# Mutating a minibinder against an endonuclease/exonuclease/phosphatase domain

The target is an endonuclease/exonuclease/phosphatase domain-containing protein from the Terrabacteria group.

Target sequence: MKLATYNIWNSSRGFPMREAHMIEQLQKIDADICFLQEVSSDALAQKIKESLGYPYGCFESHIGRVIEVEPWKGTEGLAILSRYPIESVEMMEYAQIVTLSMNHKQITCIHVHLPWDSVIAQEQTIIKLIRKVEYIPSDYQLIVGDFNCGESSSVHHFLKGYRSLNHAEVNRYWTDLAEVAQEFLDRKKRPTLDLSHNPRWKHNVVTDISARVDCIFLKDSFPNEYLRLADFQMFGEEIYDSTQLCASDHYGI

Starting binder: MSREEFRELVARQYRELRELKLAAGIEGGSVANEVFMTFRHRWRYAASIGAVELVERYFAIAREVAERYGRGELRPDAELREFARAN

This is the structural model for those sequences.
């Protein structure tokens, strides 16, 4: 099973050409399941689904959550494209909880796009999501998406069992797959918001720092058999001549 | 080692790592917990790939930090960080 997560940057910059560019990047990675953030509309989600040939998909809008939006951002949301049947979808603030069936195994995915501008909101959200998943029976559980926070953040430390948040603890530890890839697959951790190479960030402010905010966490599945990570790759780094931009201001993983 | 023997080993070590952390008095948010959890996560992945030698190695490292910490050793943060770097 190959998973991809990609914040596809809901902006008019580089449009209409960036739409074809992001579809090309997703085509090259050829994932079984795609988790997409900042999808401008259900119509775009359907267009991507059809262009890439995914038989299953869902889209949930964030309308009412976004305070300041460009006109098309008023329908912005989260999309999942899948080769496997989607059994359930529950929309929550900043997330979708999705259950998939694969080879007689039930997999719960928390698809996140955490707020960029409030650490308190990030923390409150992750606690709610973890508690929700603890009551969903499934064989394997993942958190996938744009966390808008890095590996030294309170959210990452909480998930990994390094600390509590607001008197809450995870009932089992979550593992950051980028760390596994670096330790066991010789794949260095790299930023997904890349100020040094992604042209979107060219008006550098000297205090801005590249960050790895797009992540996949896997819950400890004991006593079920542990899943093995076969590979871990980053994508979306190509700069397109027609726009002088990458397909997005985030890289995918 | 047989698949069944390996599963029993992992199940035993899973439970022992929980008990070791509690017995050592390692608090959430401490450097001691960061070090212990680093090797606990490595142990878990080693188990996922069936790497018996790595499973045994990372379990032993996690046990050592917990036992030494519980005895009053490895208390300065610098010593804990050096322990982690050395292993």
């Amino acid at each position: 099973m190959k998973l991809a997560t990609y914040n596809i940057w809901n902006s008019s910059r580089g449009f209409p050409m960036r739409e074809a560019h992001m579809i090309e990047q997703l085509q090259k990675i050829d994932a079984d399941i795609c988790f997409l953030q900042e999808v401008s509309s259900d119509a775009l989600a359907q267009k991507i689904k059809e262009s890439l040939g995914y038989p299953y998909g869902c889209f949930e809008s964030h309308i009412g959550r976004v305070i300041e939006v460009e006109p098309w951002k008023g329908t912005e949301g989260l999309a999942i494209l899948s080769r496997y049947p989607i059994e359930s979808v529950e929309m929550m603030e900043y997330a979708q909880i999705v259950t998939l069936s694969m080879n007689h195994k039930q997999i719960t995915c928390i698809h996140v796009h955490l707020p960029w501008d409030s650490v308190i909101a990030q923390e409150q959200t992750i606690i709610k999501l973890i508690r929700k998943v603890e009551y969903i029976p499934s064989d394997y559980q993942l958190i996938v998406g744009d966390f808008n926070c890095g590996e030294s953040s309170s959210v990452h430390h909480f998930l990994k069992g390094y600390r509590s948040l607001n008197h809450a603890e995870v009932n089992r530890y979550w593992t950051d797959l980028a760390e596994v890839a670096q330790e066991f697959l010789d794949r260095k951790k790299r930023p997904t918001l890349d100020l040094s190479h992604n042209p979107r960030w060219k008006h550098n402010v000297v205090t801005d720092i590249s960050a790895r905010v797009d992540c996949i966490f896997l819950k400890d599945s004991f006593p079920n058999e542990y899943l093995r990570l076969a590979d871990f790759q980053m994508f979306g780094e190509e700069i397109y001549d027609s726009t002088q931009l990458c397909a997005s201001d985030h890289y995918g993983i | 080692m047989s698949r069944e023997e390996f599963r029993e080993l992992v199940a035993r070590q899973y439970r022992e790592l929980r008990e070791l952390k509690l017995a050592a008095g390692i608090e959430g948010g401490s450097v001691a917990n960061e070090v212990f959890m680093t090797f606990r996560h490595r142990w878990r992945y080693a188990a996922s790939i069936g790497a018996v030698e790595l499973v045994e190695r990372y379990f032993a490292i996690a046990r050592e930090v917990a036992e030494r910490y519980g005895r009053g050793e490895l208390r300065p943060d610098a010593e804990l960080r050096e322990f982690a770097r050395a292993n």

Every verdict on binding here, like every structure, is computed rather than measured.

## R40T

Problem: With the starting binder as parent, what does threonine do at position 40 of helix 2?

Solution: R40T is predicted to bind worse. Arginine lies against target Y173 and forms a salt bridge with target D220, whereas the short, neutral threonine holds no lasting contact. Binder R44 picks up a bridge to D220, apparently without making up the loss.

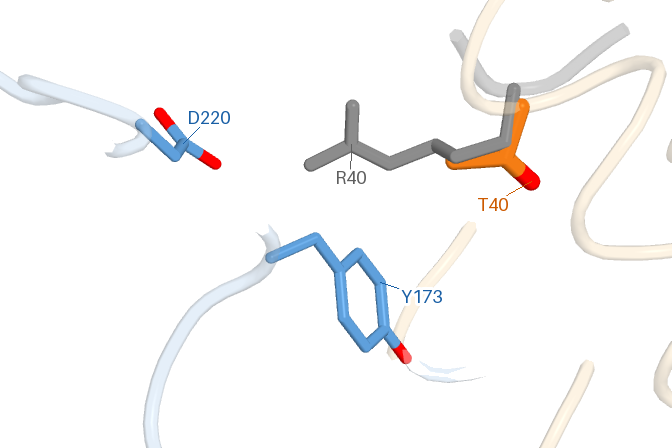
R40T, with the old side chain gray, the new one orange, and target Y173 and D220 blue. The close-ups each come from a single predicted structure, whose polar contacts are dashed; a bond that most other predictions lack is treated as absent in the text.

## T38R

Problem: How does T38R, also in helix 2, compare with the parent?

Solution: Computed binding is essentially unchanged, and the mutation is not kept. Both side chains only graze target Y162, which suggests a peripheral position.

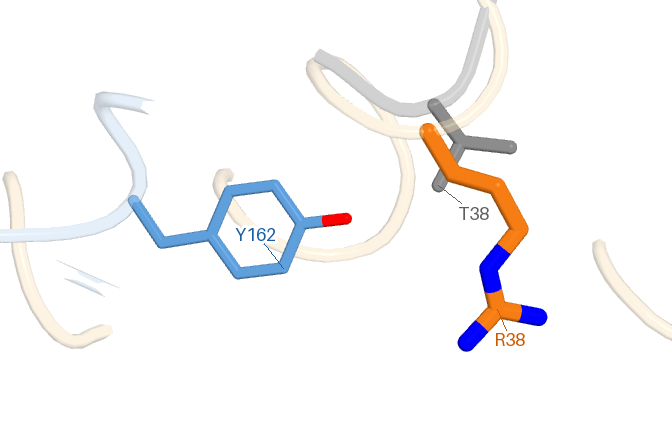
T38R beside target Y162.

## G50R

Problem: What happens when G50R gives a loop glycine a long, charged side chain?

Solution: The mutant is predicted to bind better and becomes the parent. Glycine has no stable partner, but arginine forms a salt bridge with target E225 and rests against target R228. The charge pair plausibly helps, as may new contacts from binder R7, V10 and Y14.

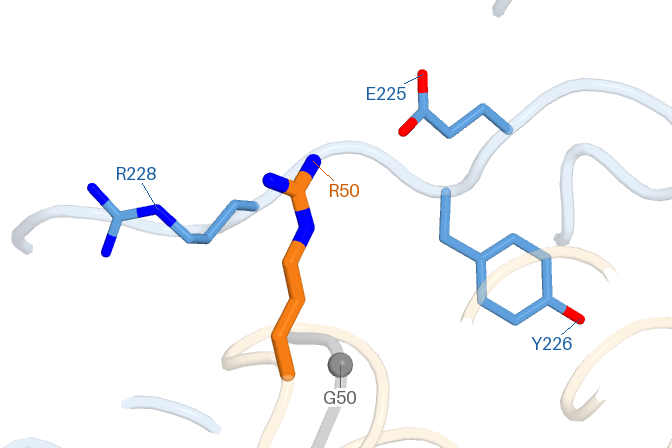
G50R with target E225, Y226 and R228.

## H41N

Problem: What follows from H41N in helix 2?

Solution: Computed binding goes down sharply. Histidine hydrogen-bonds to the backbone of target K160 and sits against K160 and Y162. The mutant cannot be placed reliably, so it is only an inference that asparagine lacks the ring's reach and packing surface.

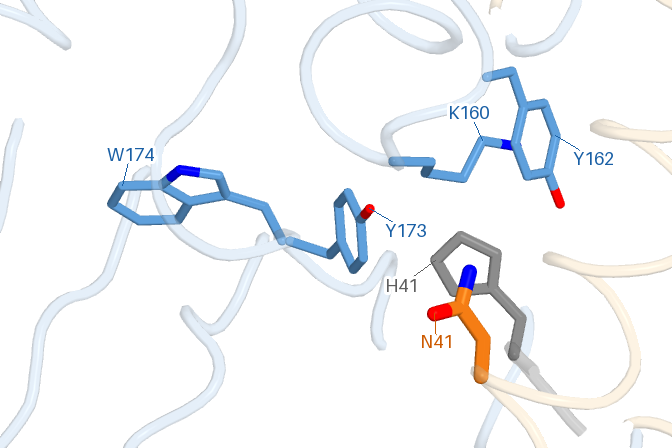
H41N with target K160, Y162, Y173 and W174.

## M37F

Problem: How does M37F, a swap between hydrophobic residues in helix 2, fare?

Solution: It is strongly disfavored by the calculation. Methionine nestles among target G161, Y162 and Y173, and no trustworthy complex emerges with phenylalanine. A flexible chain may fit where a rigid ring cannot.

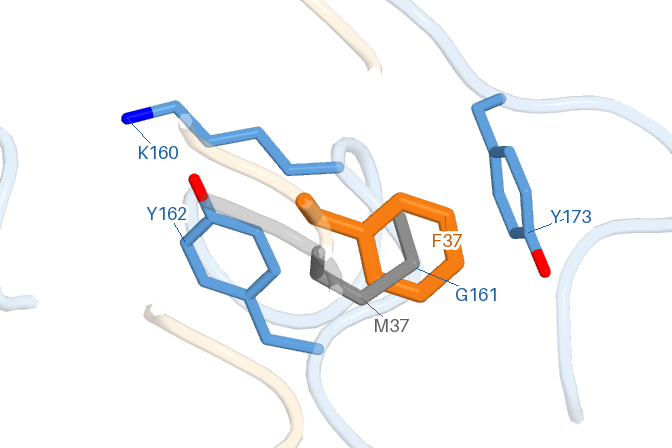
M37F among target G161, Y162 and Y173.

## G28D

Problem: What does G28D do in the loop before helix 2?

Solution: G28D is predicted to improve binding, making G28D+G50R the parent. Glycine merely brushes target Y162. Aspartate lies against target R163 and S164 and hydrogen-bonds to both the backbone and side chain of S164, probably anchoring the loop.

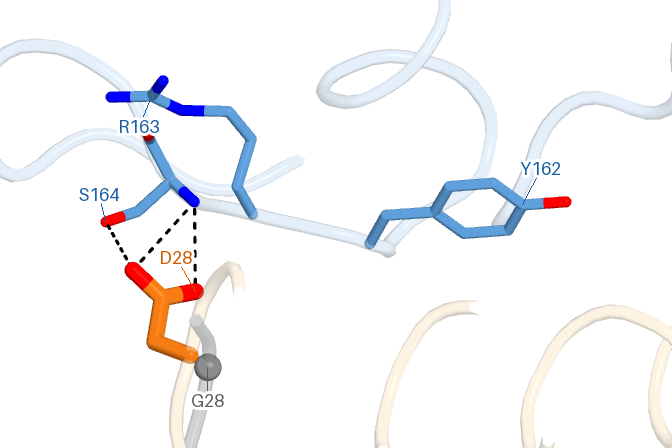
G28D with target Y162, R163 and S164.

## R40F

Problem: How does the aromatic mutation R40F in helix 2 compare with the parent?

Solution: This mutant is predicted to bind more weakly. Phenylalanine keeps the contact with target Y173 but cannot form the salt bridge to target D220. Together with R40T, this suggests that the position needs charge as well as packing.

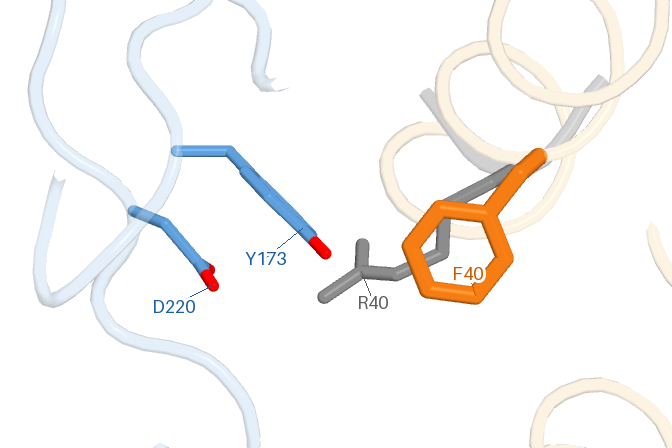
R40F beside target Y173 and D220.

## D28E

Problem: What is the effect of D28E, which lengthens the loop's acidic side chain by one carbon?

Solution: D28E is predicted to impair binding severely. Aspartate hydrogen-bonds to target S164, while the mutant has no dependable placement. Since the charge is the same, those bonds probably depend on side-chain length.

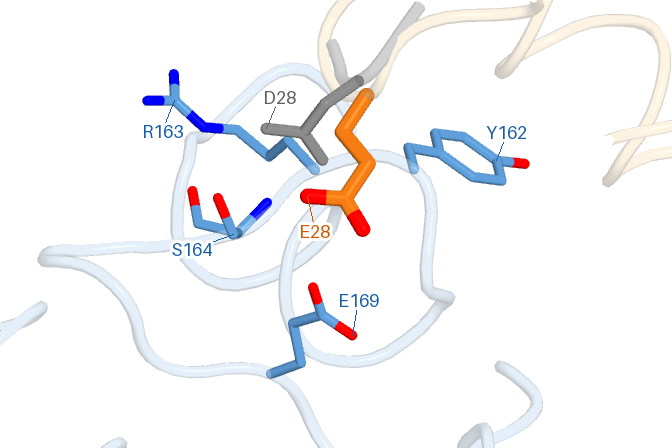
D28E overlaid on the parent's pose, with target R163, S164 and E169.

## Y14E

Problem: How does helix 1 respond to Y14E?

Solution: The mutant is predicted to bind far worse. Tyrosine leans on target F222, and with glutamate the binder's position becomes uncertain. Losing the ring is a likely cause, and a negative charge near target D220 may add to the cost.

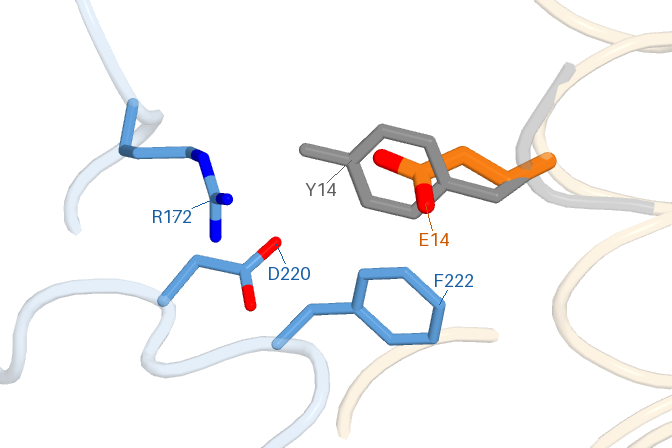
Y14E overlaid on the parent's pose, with target R172, D220 and F222.

## Y58R

Problem: What does Y58R in helix 3 do?

Solution: Computed binding goes down steeply. Tyrosine hydrogen-bonds to target E183 and lies against E183 and F184. Arginine could in principle pair with the glutamate, but no reliable complex results, hinting that the aromatic contact matters more.

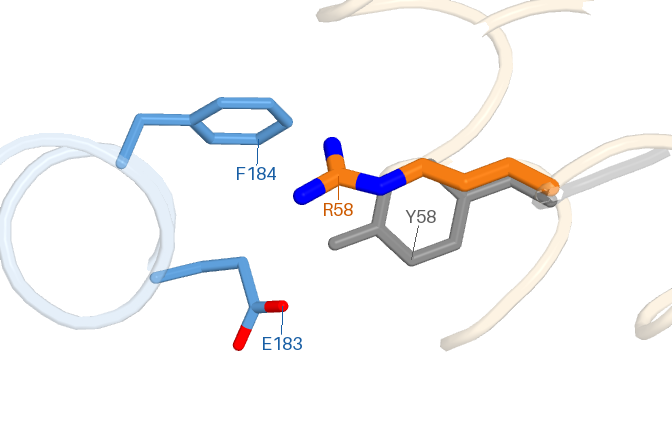
Y58R overlaid on the parent's pose, with target E183 and F184.

## S48L

Problem: What happens when S48L puts a larger, nonpolar residue near the end of helix 2?

Solution: S48L is predicted to bind much more tightly, and G28D+S48L+G50R becomes the parent. Serine touches target Y226, whereas leucine reaches target V180 and L218 and makes a backbone-to-backbone hydrogen bond with target L229. Burying these hydrophobic side chains probably drives the gain. Binder R3, E4 and R7 also take up contacts with target Y226, although binder H41 loses its hold on target T175.

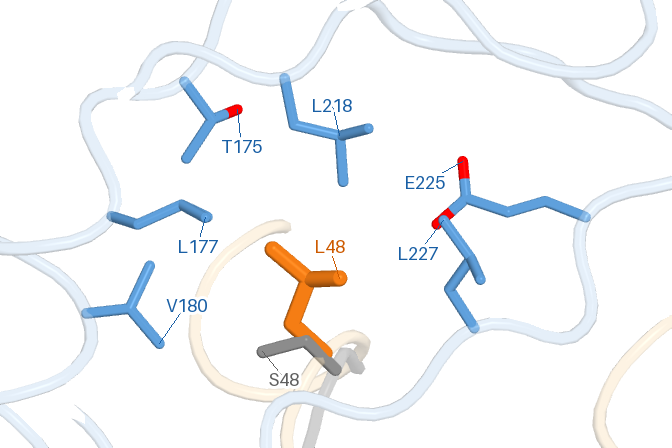
S48L, with the old binder overlaid on the new pose, near target L177, V180 and L218.

## N33Y

Problem: How does N33Y, early in helix 2, fare?

Solution: It is heavily disfavored by the calculation. Asparagine hydrogen-bonds to the backbones of target G161 and Y162. Tyrosine keeps the G161 bond but only rests against Y162. Its bulk may also disturb the neighboring loop, since binder D28 loses contact with target R163.

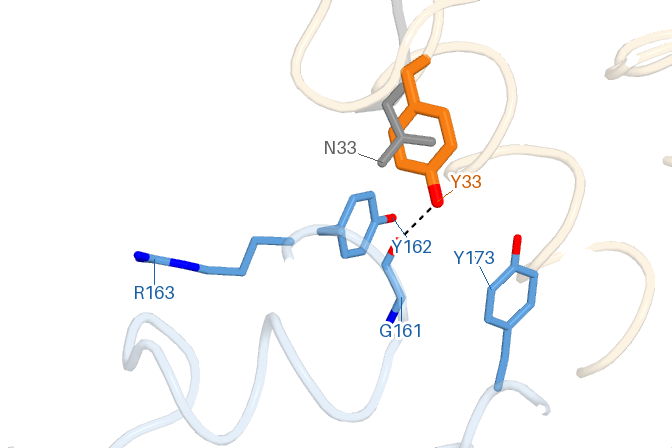
N33Y with target G161, Y162 and R163.

## R44I

Problem: What comes of trading charge for a branched hydrocarbon in helix 2, with R44I?

Solution: R44I is predicted to impair binding. Arginine forms salt bridges with target D220 and E225 while lying along target T175 and F222. Isoleucine touches target Y226 instead, and the missing charge pairs are the likely cost.

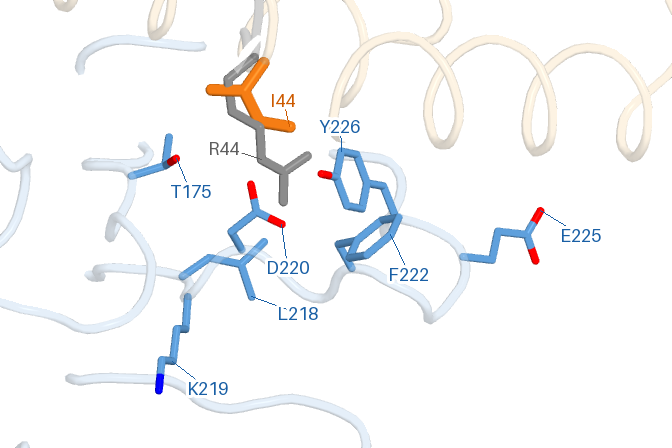
R44I with target T175, D220, F222, E225 and Y226.

## D28Y

Problem: What does a ring in the loop, D28Y, do?

Solution: The mutant is predicted to bind much more weakly. Tyrosine contacts target G161, R163 and E169 and removes a like-charge pairing with E169, but it gives up the hydrogen bonds to target S164. As with D28E, the fit of the short aspartate appears to be what counts.

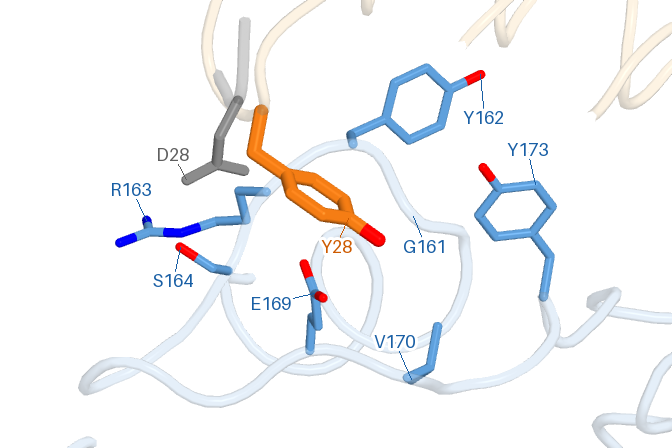
D28Y with target G161, R163, S164 and E169.

## R3L

Problem: How does R3L, at the start of helix 1, compare with the parent?

Solution: Computed binding goes down markedly. Arginine rests on target Y226, while leucine hardly reaches target E225. Binder E4 and R7 also lose their hydrogen bonds to Y226, so R3 may help hold this end of the helix in place.

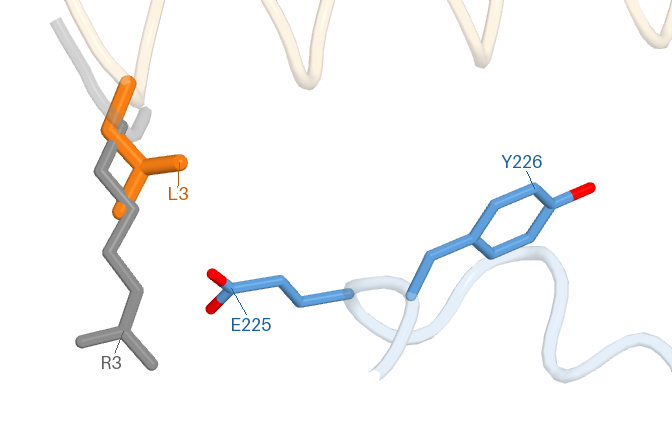
R3L beside target E225 and Y226.

## I49T

Problem: What is the effect of the smaller, more polar residue introduced by I49T at the end of helix 2?

Solution: Predicted binding stays about level, and the parent is retained. Both residues touch target F184 and L185, perhaps because threonine preserves the branched shape and a methyl group.

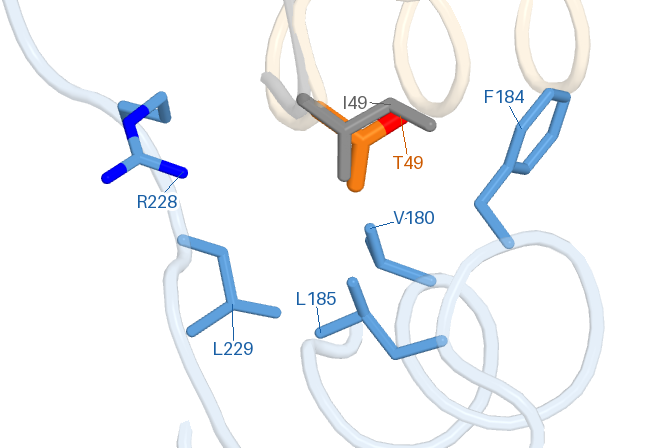
I49T with target V180, F184 and L185.

## Y14F

Problem: What happens when Y14F removes a hydroxyl from helix 1?

Solution: Y14F is predicted to bind far worse. The ring still meets target D220 and F222, but the hydrogen bond to target R172 gives way to simple contact. Binder R3, E4 and R7 also lose interactions with target Y226. Alongside Y14E, this suggests that both ring and hydroxyl are needed.

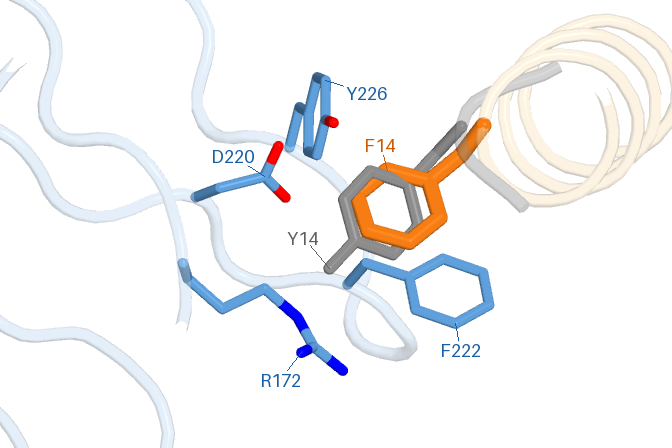
Y14F with target R172, D220, F222 and Y226.

## G28D+S48L+G50R

The best design overall carries G28D+S48L+G50R and is predicted to bind far better than the starting binder, with a confidently modelled interface.

Final binder: MSREEFRELVARQYRELRELKLAAGIEDGSVANEVFMTFRHRWRYAALIRAVELVERYFAIAREVAERYGRGELRPDAELREFARAN

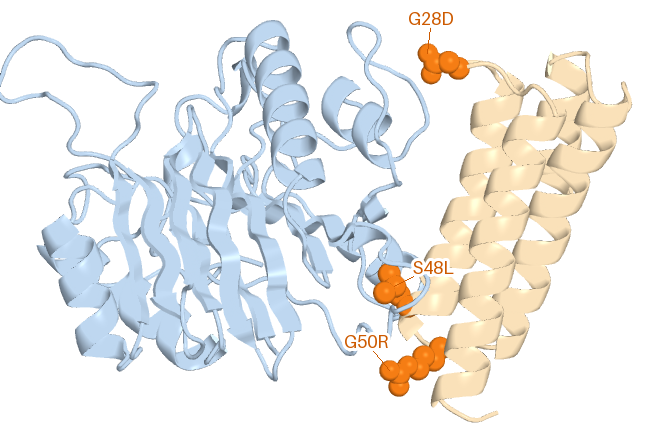
The whole final complex, with the target pale blue, the binder pale orange and the G28D+S48L+G50R side chains as orange spheres.

## What this target wants

The predictions favor a binder centered on helix 2. Leucine at 48 reaches the hydrophobic target residues V180 and L218, and arginines at 40 and 44 meet the acidic patch of target D220 and E225. Near target K160 to Y162, they favor a small amide at binder position 33, a flexible methionine at 37 and histidine at 41.

In the flanking loops, they favor aspartate at 28, bonded to target S164, and arginine at 50. In the final model, that arginine bonds to the backbone of target Y226 and no longer bridges to E225. On the other helices, they favor binder R3 against target Y226, binder Y14 at target R172 and F222, and binder Y58 against target F184.

Binder positions 38 and 49 tolerate the one mutation tried at each. The calculations argue against removing the positive charge at 3, 40 or 44, enlarging the side chain at 28, 33 or 37, shrinking H41, or replacing the tyrosines at 14 and 58. Even conservative mutations such as D28E and Y14F carry large predicted costs where the original side chain makes a hydrogen bond.